# Reshaping an antibody interface against a MarR-type protein

The target was an HTH marR-type domain-containing protein from the Terrabacteria group: MERNLSLNLHVLTARLDRAADRILRTEHNVSYSRFVALTMVGELGASTQRTLAEYLGVTEPSVSRMTAVLASDGLLDVQPDPVGGNRRRLSLTDEGKRLVATIQQSLEDRLAGLVARSGVPYDEYAEHTARLLSTFDRLEQEAGR

The starting binder was an antibody Fv: VH: EVQLVESGGGLIQPGGSLRLSCVVSGFSLYWKAMSWIRQAPGKGLEWVSVIIIMGKTYYADSVKGRFTISRDSSQNTLYLQMNSLRAEDTAVYYCARLKNEENAWGQGTLVTVSS VL: DIQMTQSPSPLSASVGDRVTITCQASQDISHNLNWYQQKPGKAPKLLIHDSSKRQAGVPSRFSGSGSGTDFTFTISSLQPEDIATYYCQQNDSLSVTFGGGTKVEIK

The prefixes H: and L: mark heavy- and light-chain residues, target residues have no prefix, and numbering is sequential along each chain. Every structure and outcome was computed, with nothing measured in a laboratory.

The heavy chain lay against the target's helices, with H:Trp31 on Phe35 and Gln104, H:Ile53 on Thr39 and Met40, and H:Arg97 in a salt bridge with Glu43. The light chain paired L:Asp28 and L:Asp92 with Arg87, and L:Asp50 with Arg89. Each mutant was compared with the incumbent, the best design up to that point.

## Mutant 1

With H:Met54Leu, H:Gly55Leu and H:Tyr58Pro, predicted binding came out stronger than for the starting design, making this the incumbent. H:Met54 had only grazed Tyr32 and H:Gly55 had lacked a steady partner, whereas the leucines rested on Val36 and Met40, respectively. H:Pro58 gave up a faint contact with Tyr55. Nearby, H:Trp31 gained Leu107 and a hydrogen bond to the Gln104 backbone, while H:Ile53 lost its packing. Covering nonpolar helix surface probably helped, though no mutation was tested alone.

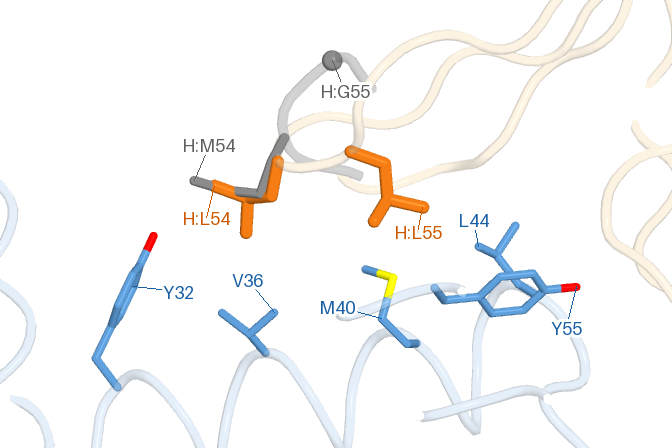
H:Met54Leu and H:Gly55Leu near Tyr32, Val36 and Met40, with old side chains gray, new ones orange and target residues blue. These views use one predicted model apiece and draw its polar contacts as dashes; the text goes by what most predictions agree on, which may be fewer bonds.

## Mutant 2

Once the binder acquired H:Leu54Tyr, H:Lys56Glu and L:Leu94Met, the complex was predicted to be about as stable as before, and the incumbent stayed. The tyrosine kept Val36, reached Met40 and hydrogen-bonded to Tyr32. H:Glu56 lost the lysine's hydrogen bond to the Arg145 backbone and brought a like charge near Glu140. L:Met94 reproduced the leucine's contacts with Leu44 and Tyr55. Repulsion may have offset the added packing.

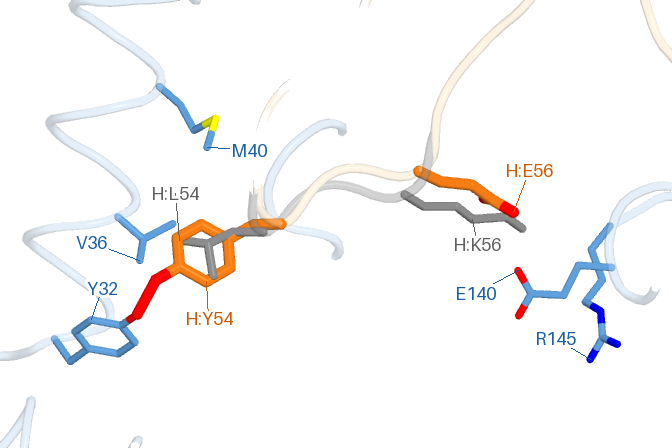
H:Leu54Tyr and H:Lys56Glu with Tyr32, Val36, Met40, Glu140 and Arg145.

## Mutant 3

When H:Tyr59Ile and H:Lys99Glu were made, modelled recognition of the target deteriorated, so neither was kept. The isoleucine scarcely reached Gln141, where the tyrosine had rested. H:Lys99 had donated a hydrogen bond to the Gly42 backbone, which a charged glutamate cannot do. Its replacement lay against Glu43, plausibly an unfavorable pairing of acids, despite new salt bridges elsewhere.

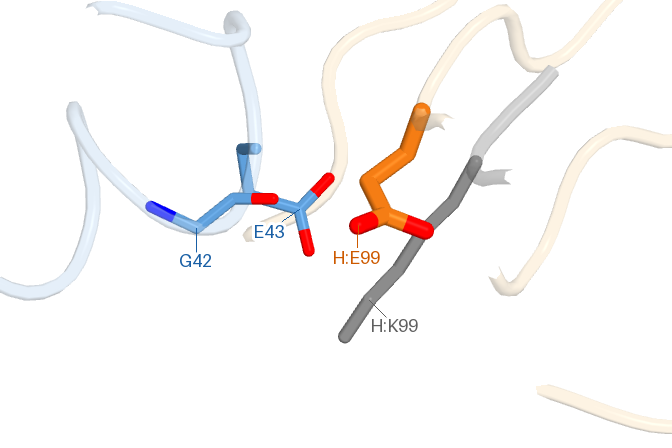
H:Lys99Glu beside Gly42 and Glu43.

## Mutant 4

With H:Trp31Arg and H:Leu55Asp, computed binding was weaker than for the incumbent, and both were dropped. The tryptophan had spanned Phe35, Gln104 and Leu107, but arginine retained only packing against Gln104. The aspartate left Met40 and merely brushed Leu133 and Asp137. Both mutations put charges where side chains had covered nonpolar surface, a likely source of the loss.

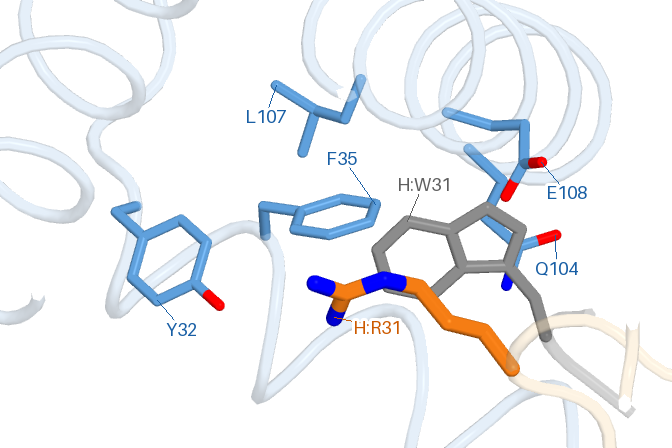
H:Trp31Arg among Phe35, Gln104 and Leu107.

## Mutant 5

After H:Ala33Ile and L:Ser30Thr, the modelled complex was about as stable as before, leaving the incumbent in place. H:Ile33 held Glu43 as alanine had, through packing and its own backbone hydrogen bond. L:Thr30 kept the serine's hydrogen bond to Arg89 but exchanged the one to Asp81 for packing. Largely preserved contacts were consistent with the tie.

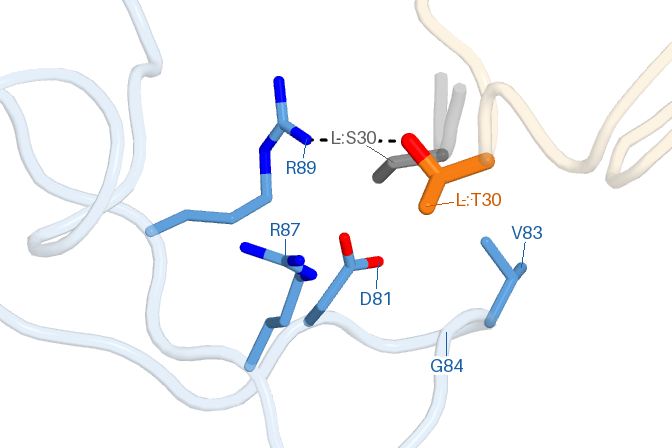
L:Ser30Thr near Asp81, Arg87 and Arg89.

## Mutant 6

When H:Trp31Thr and H:Lys32His were introduced, predicted recognition deteriorated sharply, and the pair was discarded. Previously, H:Trp31 had covered Phe35, Gln104 and Leu107, and H:Lys32 had leaned on Glu43. The mutant could not be placed reliably on the target, so its contacts were unknown. Threonine may have been too small to replace the indole ring, although the histidine could also have contributed.

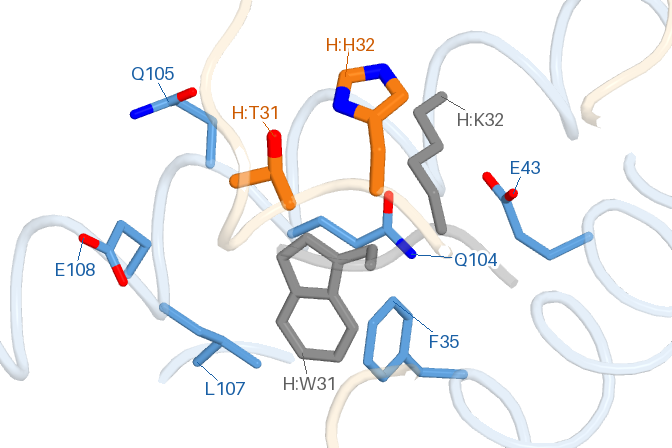
H:Trp31Thr and H:Lys32His with Phe35, Glu43, Gln104 and Leu107.

## Mutant 7

With L:His31Leu and L:Asp92Tyr, predicted binding came out stronger, and this mutant became the incumbent. The leucine kept the histidine's contact with Pro82 and extended to Arg89. The tyrosine replaced a salt bridge to Arg87 with a hydrogen bond, and L:Asn32 gained a hydrogen bond to Arg89. Arginine offers a hydrocarbon stem as well as a charge, so a closer fit around Arg89 may explain the pair's benefit.

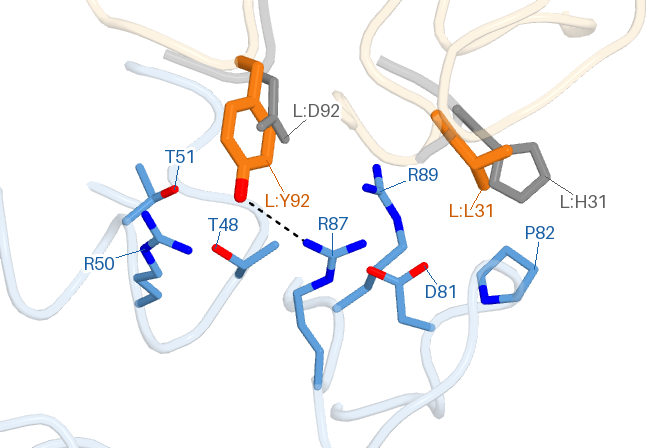
L:His31Leu and L:Asp92Tyr near Pro82, Arg87 and Arg89.

## Mutant 8

Given H:Ala33Phe and H:Ile53Val, the complex was expected to be about as stable as before, and neither was adopted. Phenylalanine preserved the alanine's contacts with Glu43 and added Met40, which H:Val53, like the isoleucine, only skimmed. However, H:Ile52 and H:Lys99 stopped packing against Glu43, and H:Trp31 lost its hydrogen bond to Gln104. Gains and losses may have balanced.

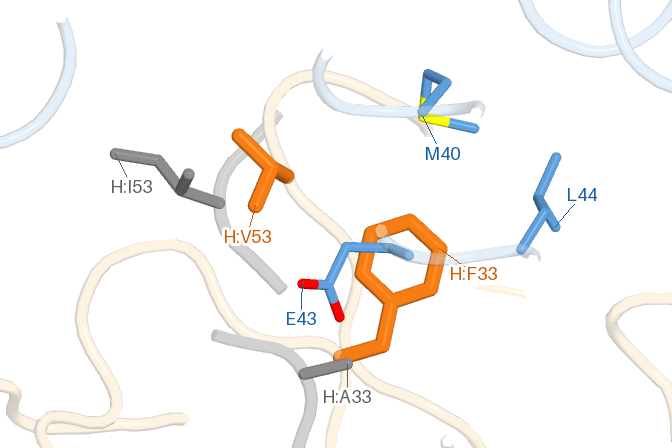
H:Ala33Phe and H:Ile53Val beside Met40, Glu43 and Leu44.

## Mutant 9

When H:Tyr30His and H:Thr57Tyr were made, computed recognition continued essentially unaltered, so the incumbent remained. Histidine lay against Glu108 as tyrosine had, suggesting that either ring could serve there. H:Tyr57 traded the threonine's marginal contact with Asp137 for an equally marginal one with Tyr55.

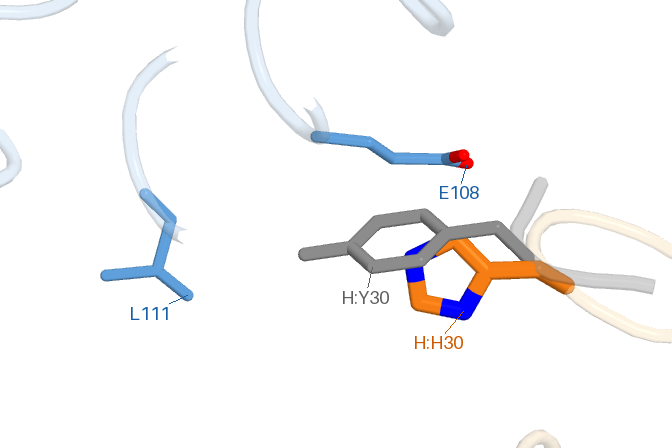
H:Tyr30His near Glu108 and Leu111.

## Mutant 10

With H:Ala33Tyr and L:Leu31Glu, modelled binding was weaker than for the incumbent, and both were set aside. H:Tyr33 still touched Glu43 but lost the backbone hydrogen bond, while H:Trp31 let go of Leu107. L:Glu31 formed a salt bridge with Arg89 at the expense of the leucine's packing against Pro82 and Arg89. The new charge pair apparently could not repay these losses, perhaps because pairing charges requires stripping away water.

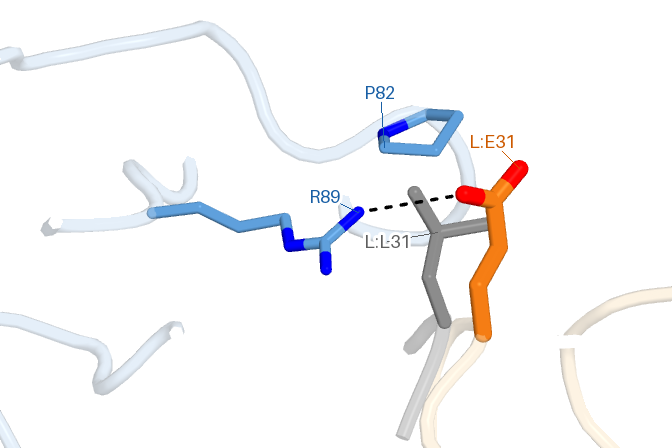
L:Leu31Glu beside Pro82 and Arg89.

## Mutant 11

Once the binder acquired H:Ala33Phe and H:Pro58Phe, the complex was predicted to be more stable, giving a new incumbent. H:Phe33 kept the alanine's hold on Glu43 and spread onto nonpolar Met40 and Leu44. H:Ile53 regained Met40, although H:Leu54 left Val36. Neither H:Pro58 nor H:Phe58 made steady contact with the target. Since H:Ala33Phe had only tied in mutant 8, its value may have depended on retaining H:Ile53 or on an indirect effect of replacing the proline.

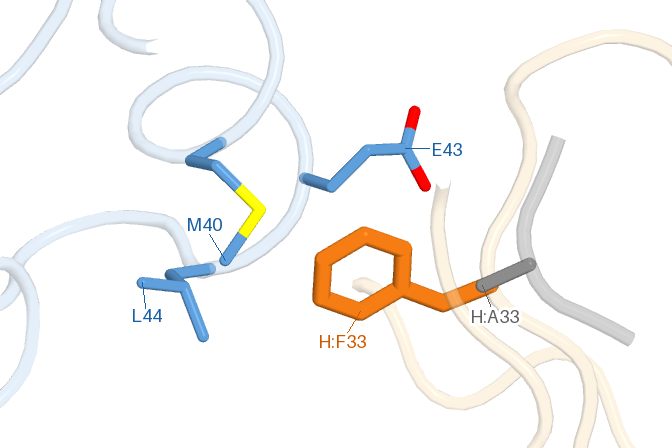
H:Ala33Phe with Met40, Glu43 and Leu44.

## Mutant 12

After H:Lys99Val and L:Leu94Ala, predicted recognition stayed about level, and neither was carried forward. Valine lost the hydrogen bond to Gly42 but still lay against Glu43, suggesting that this bond was dispensable here. Alanine kept the leucine's packing and backbone hydrogen bond with Tyr55. H:Ile52 and H:Phe58 also settled against Tyr55, possibly compensating for the smaller side chains.

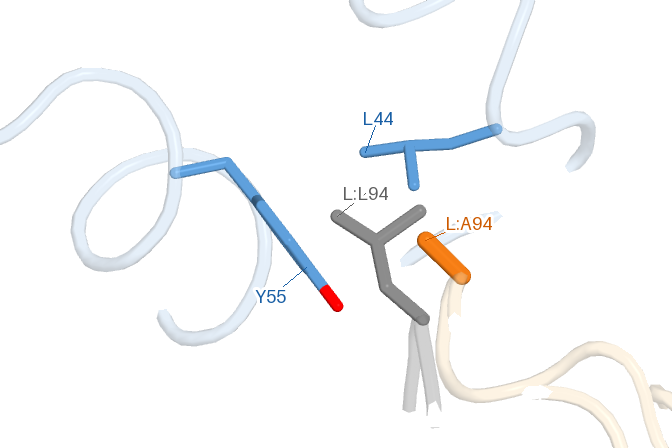
L:Leu94Ala near Leu44 and Tyr55.

## Mutant 13

With L:Asn32Leu, L:Tyr92Gln and L:Leu94Phe, computed binding came out weaker, so the incumbent stood. Leucine could not reproduce the asparagine's hydrogen bonds to Arg89 and the Ala46 backbone, and Arg89 also lost its links to L:Ser30 and L:Asp50. L:Gln92 replaced the tyrosine's by now glancing contacts with a backbone hydrogen bond to Thr51, while L:Phe94 held Tyr55 as before. Disruption of the polar network around Arg89 seemed the likeliest cause.

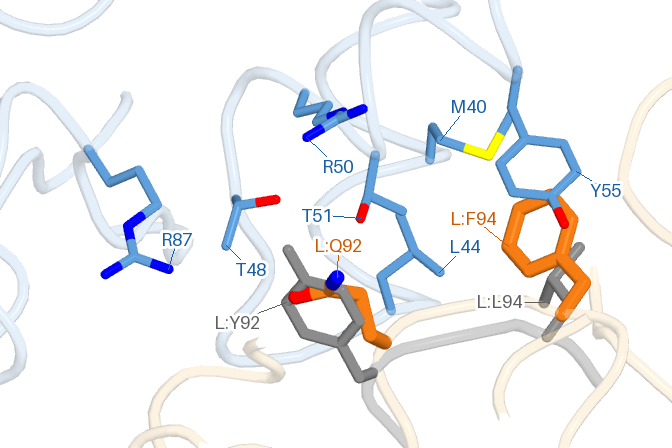
L:Leu94Phe and L:Tyr92Gln with Leu44, Thr51, Tyr55 and Arg87.

## Mutant 14

Given H:Ile53Val and L:Leu94Ala, the modelled complex was about as stable as the incumbent's, and neither was retained. Valine kept Met40 and added Thr39. Alanine still rested on Tyr55, but its backbone hydrogen bond moved to Glu54. Both positions appeared to tolerate a smaller nonpolar side chain.

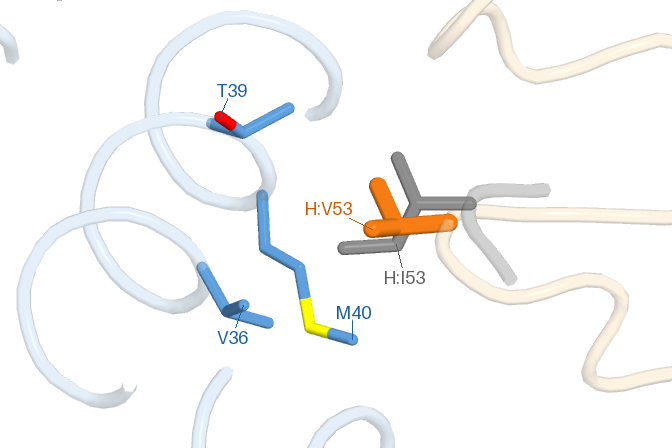
H:Ile53Val beside Val36, Thr39 and Met40.

## Mutant 15

When H:Trp31Gln and L:Leu31Trp were made, predicted recognition deteriorated greatly, and both were rejected. The heavy-chain tryptophan had covered Phe35, Thr39 and Gln104, whereas glutamine made only fleeting contacts. L:Trp31 added Ala46 and Asp81 to the leucine's partners, but L:Ser30 and L:Asn32 lost their hydrogen bonds to Arg89. The mutant may thus have lost an aromatic anchor while crowding a polar network.

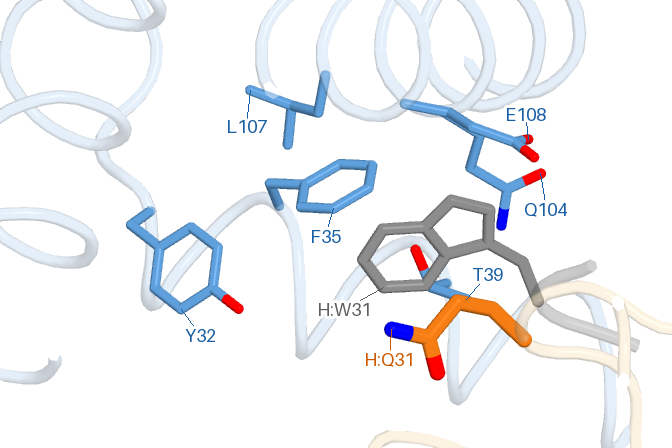
H:Trp31Gln among Phe35, Thr39 and Gln104.

## The resulting design

Mutant 11 was the overall best, with far better predicted binding than the start and a moderately confident interface. It carried H:Ala33Phe, H:Met54Leu, H:Gly55Leu, H:Tyr58Phe (by way of proline), L:His31Leu and L:Asp92Tyr.

Its sequence was: VH: EVQLVESGGGLIQPGGSLRLSCVVSGFSLYWKFMSWIRQAPGKGLEWVSVIIILLKTFYADSVKGRFTISRDSSQNTLYLQMNSLRAEDTAVYYCARLKNEENAWGQGTLVTVSS VL: DIQMTQSPSPLSASVGDRVTITCQASQDISLNLNWYQQKPGKAPKLLIHDSSKRQAGVPSRFSGSGSGTDFTFTISSLQPEDIATYYCQQNYSLSVTFGGGTKVEIK

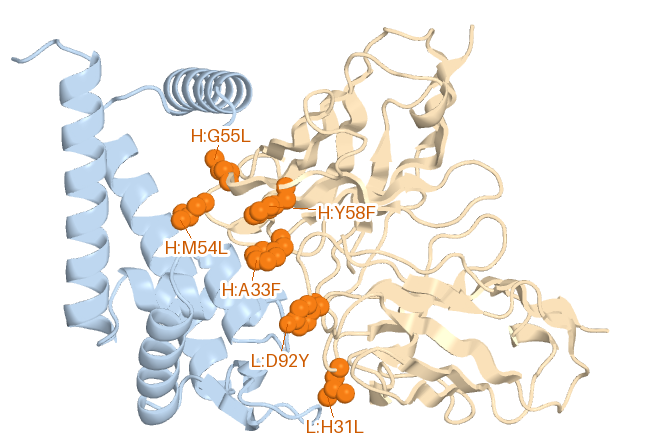
The whole final complex, with the target pale blue, the binder pale orange and side chains that differ from the start as orange spheres.

## What this target wants from a binder

On the helical face, the predictions favored tryptophan at H:31, against Phe35, Thr39 and Gln104. Every mutant that replaced it fared worse, although each also carried another mutation. Around Val36, Met40 and Leu44 they favored nonpolar side chains, with leucines at H:54 and H:55 and phenylalanine at H:33 arriving in improved combinations. Glu43 was held by the positive charge of H:Arg97 and the backbone of H:33.

On the light chain, the predictions favored leucine at L:31 against Pro82 and Arg89, flanked by the hydrogen-bonding L:Ser30 and L:Asn32, with acidic L:Asp28 and L:Asp50 facing Arg87 and Arg89. Positions H:30, H:53 and L:94 appeared more tolerant.

The predictions argued against trading nonpolar packing for charge at H:31, H:55 or L:31, placing an acid at H:99 beside Glu43, and adding bulk or hydrophobicity at the cost of the hydrogen bonds around Arg89.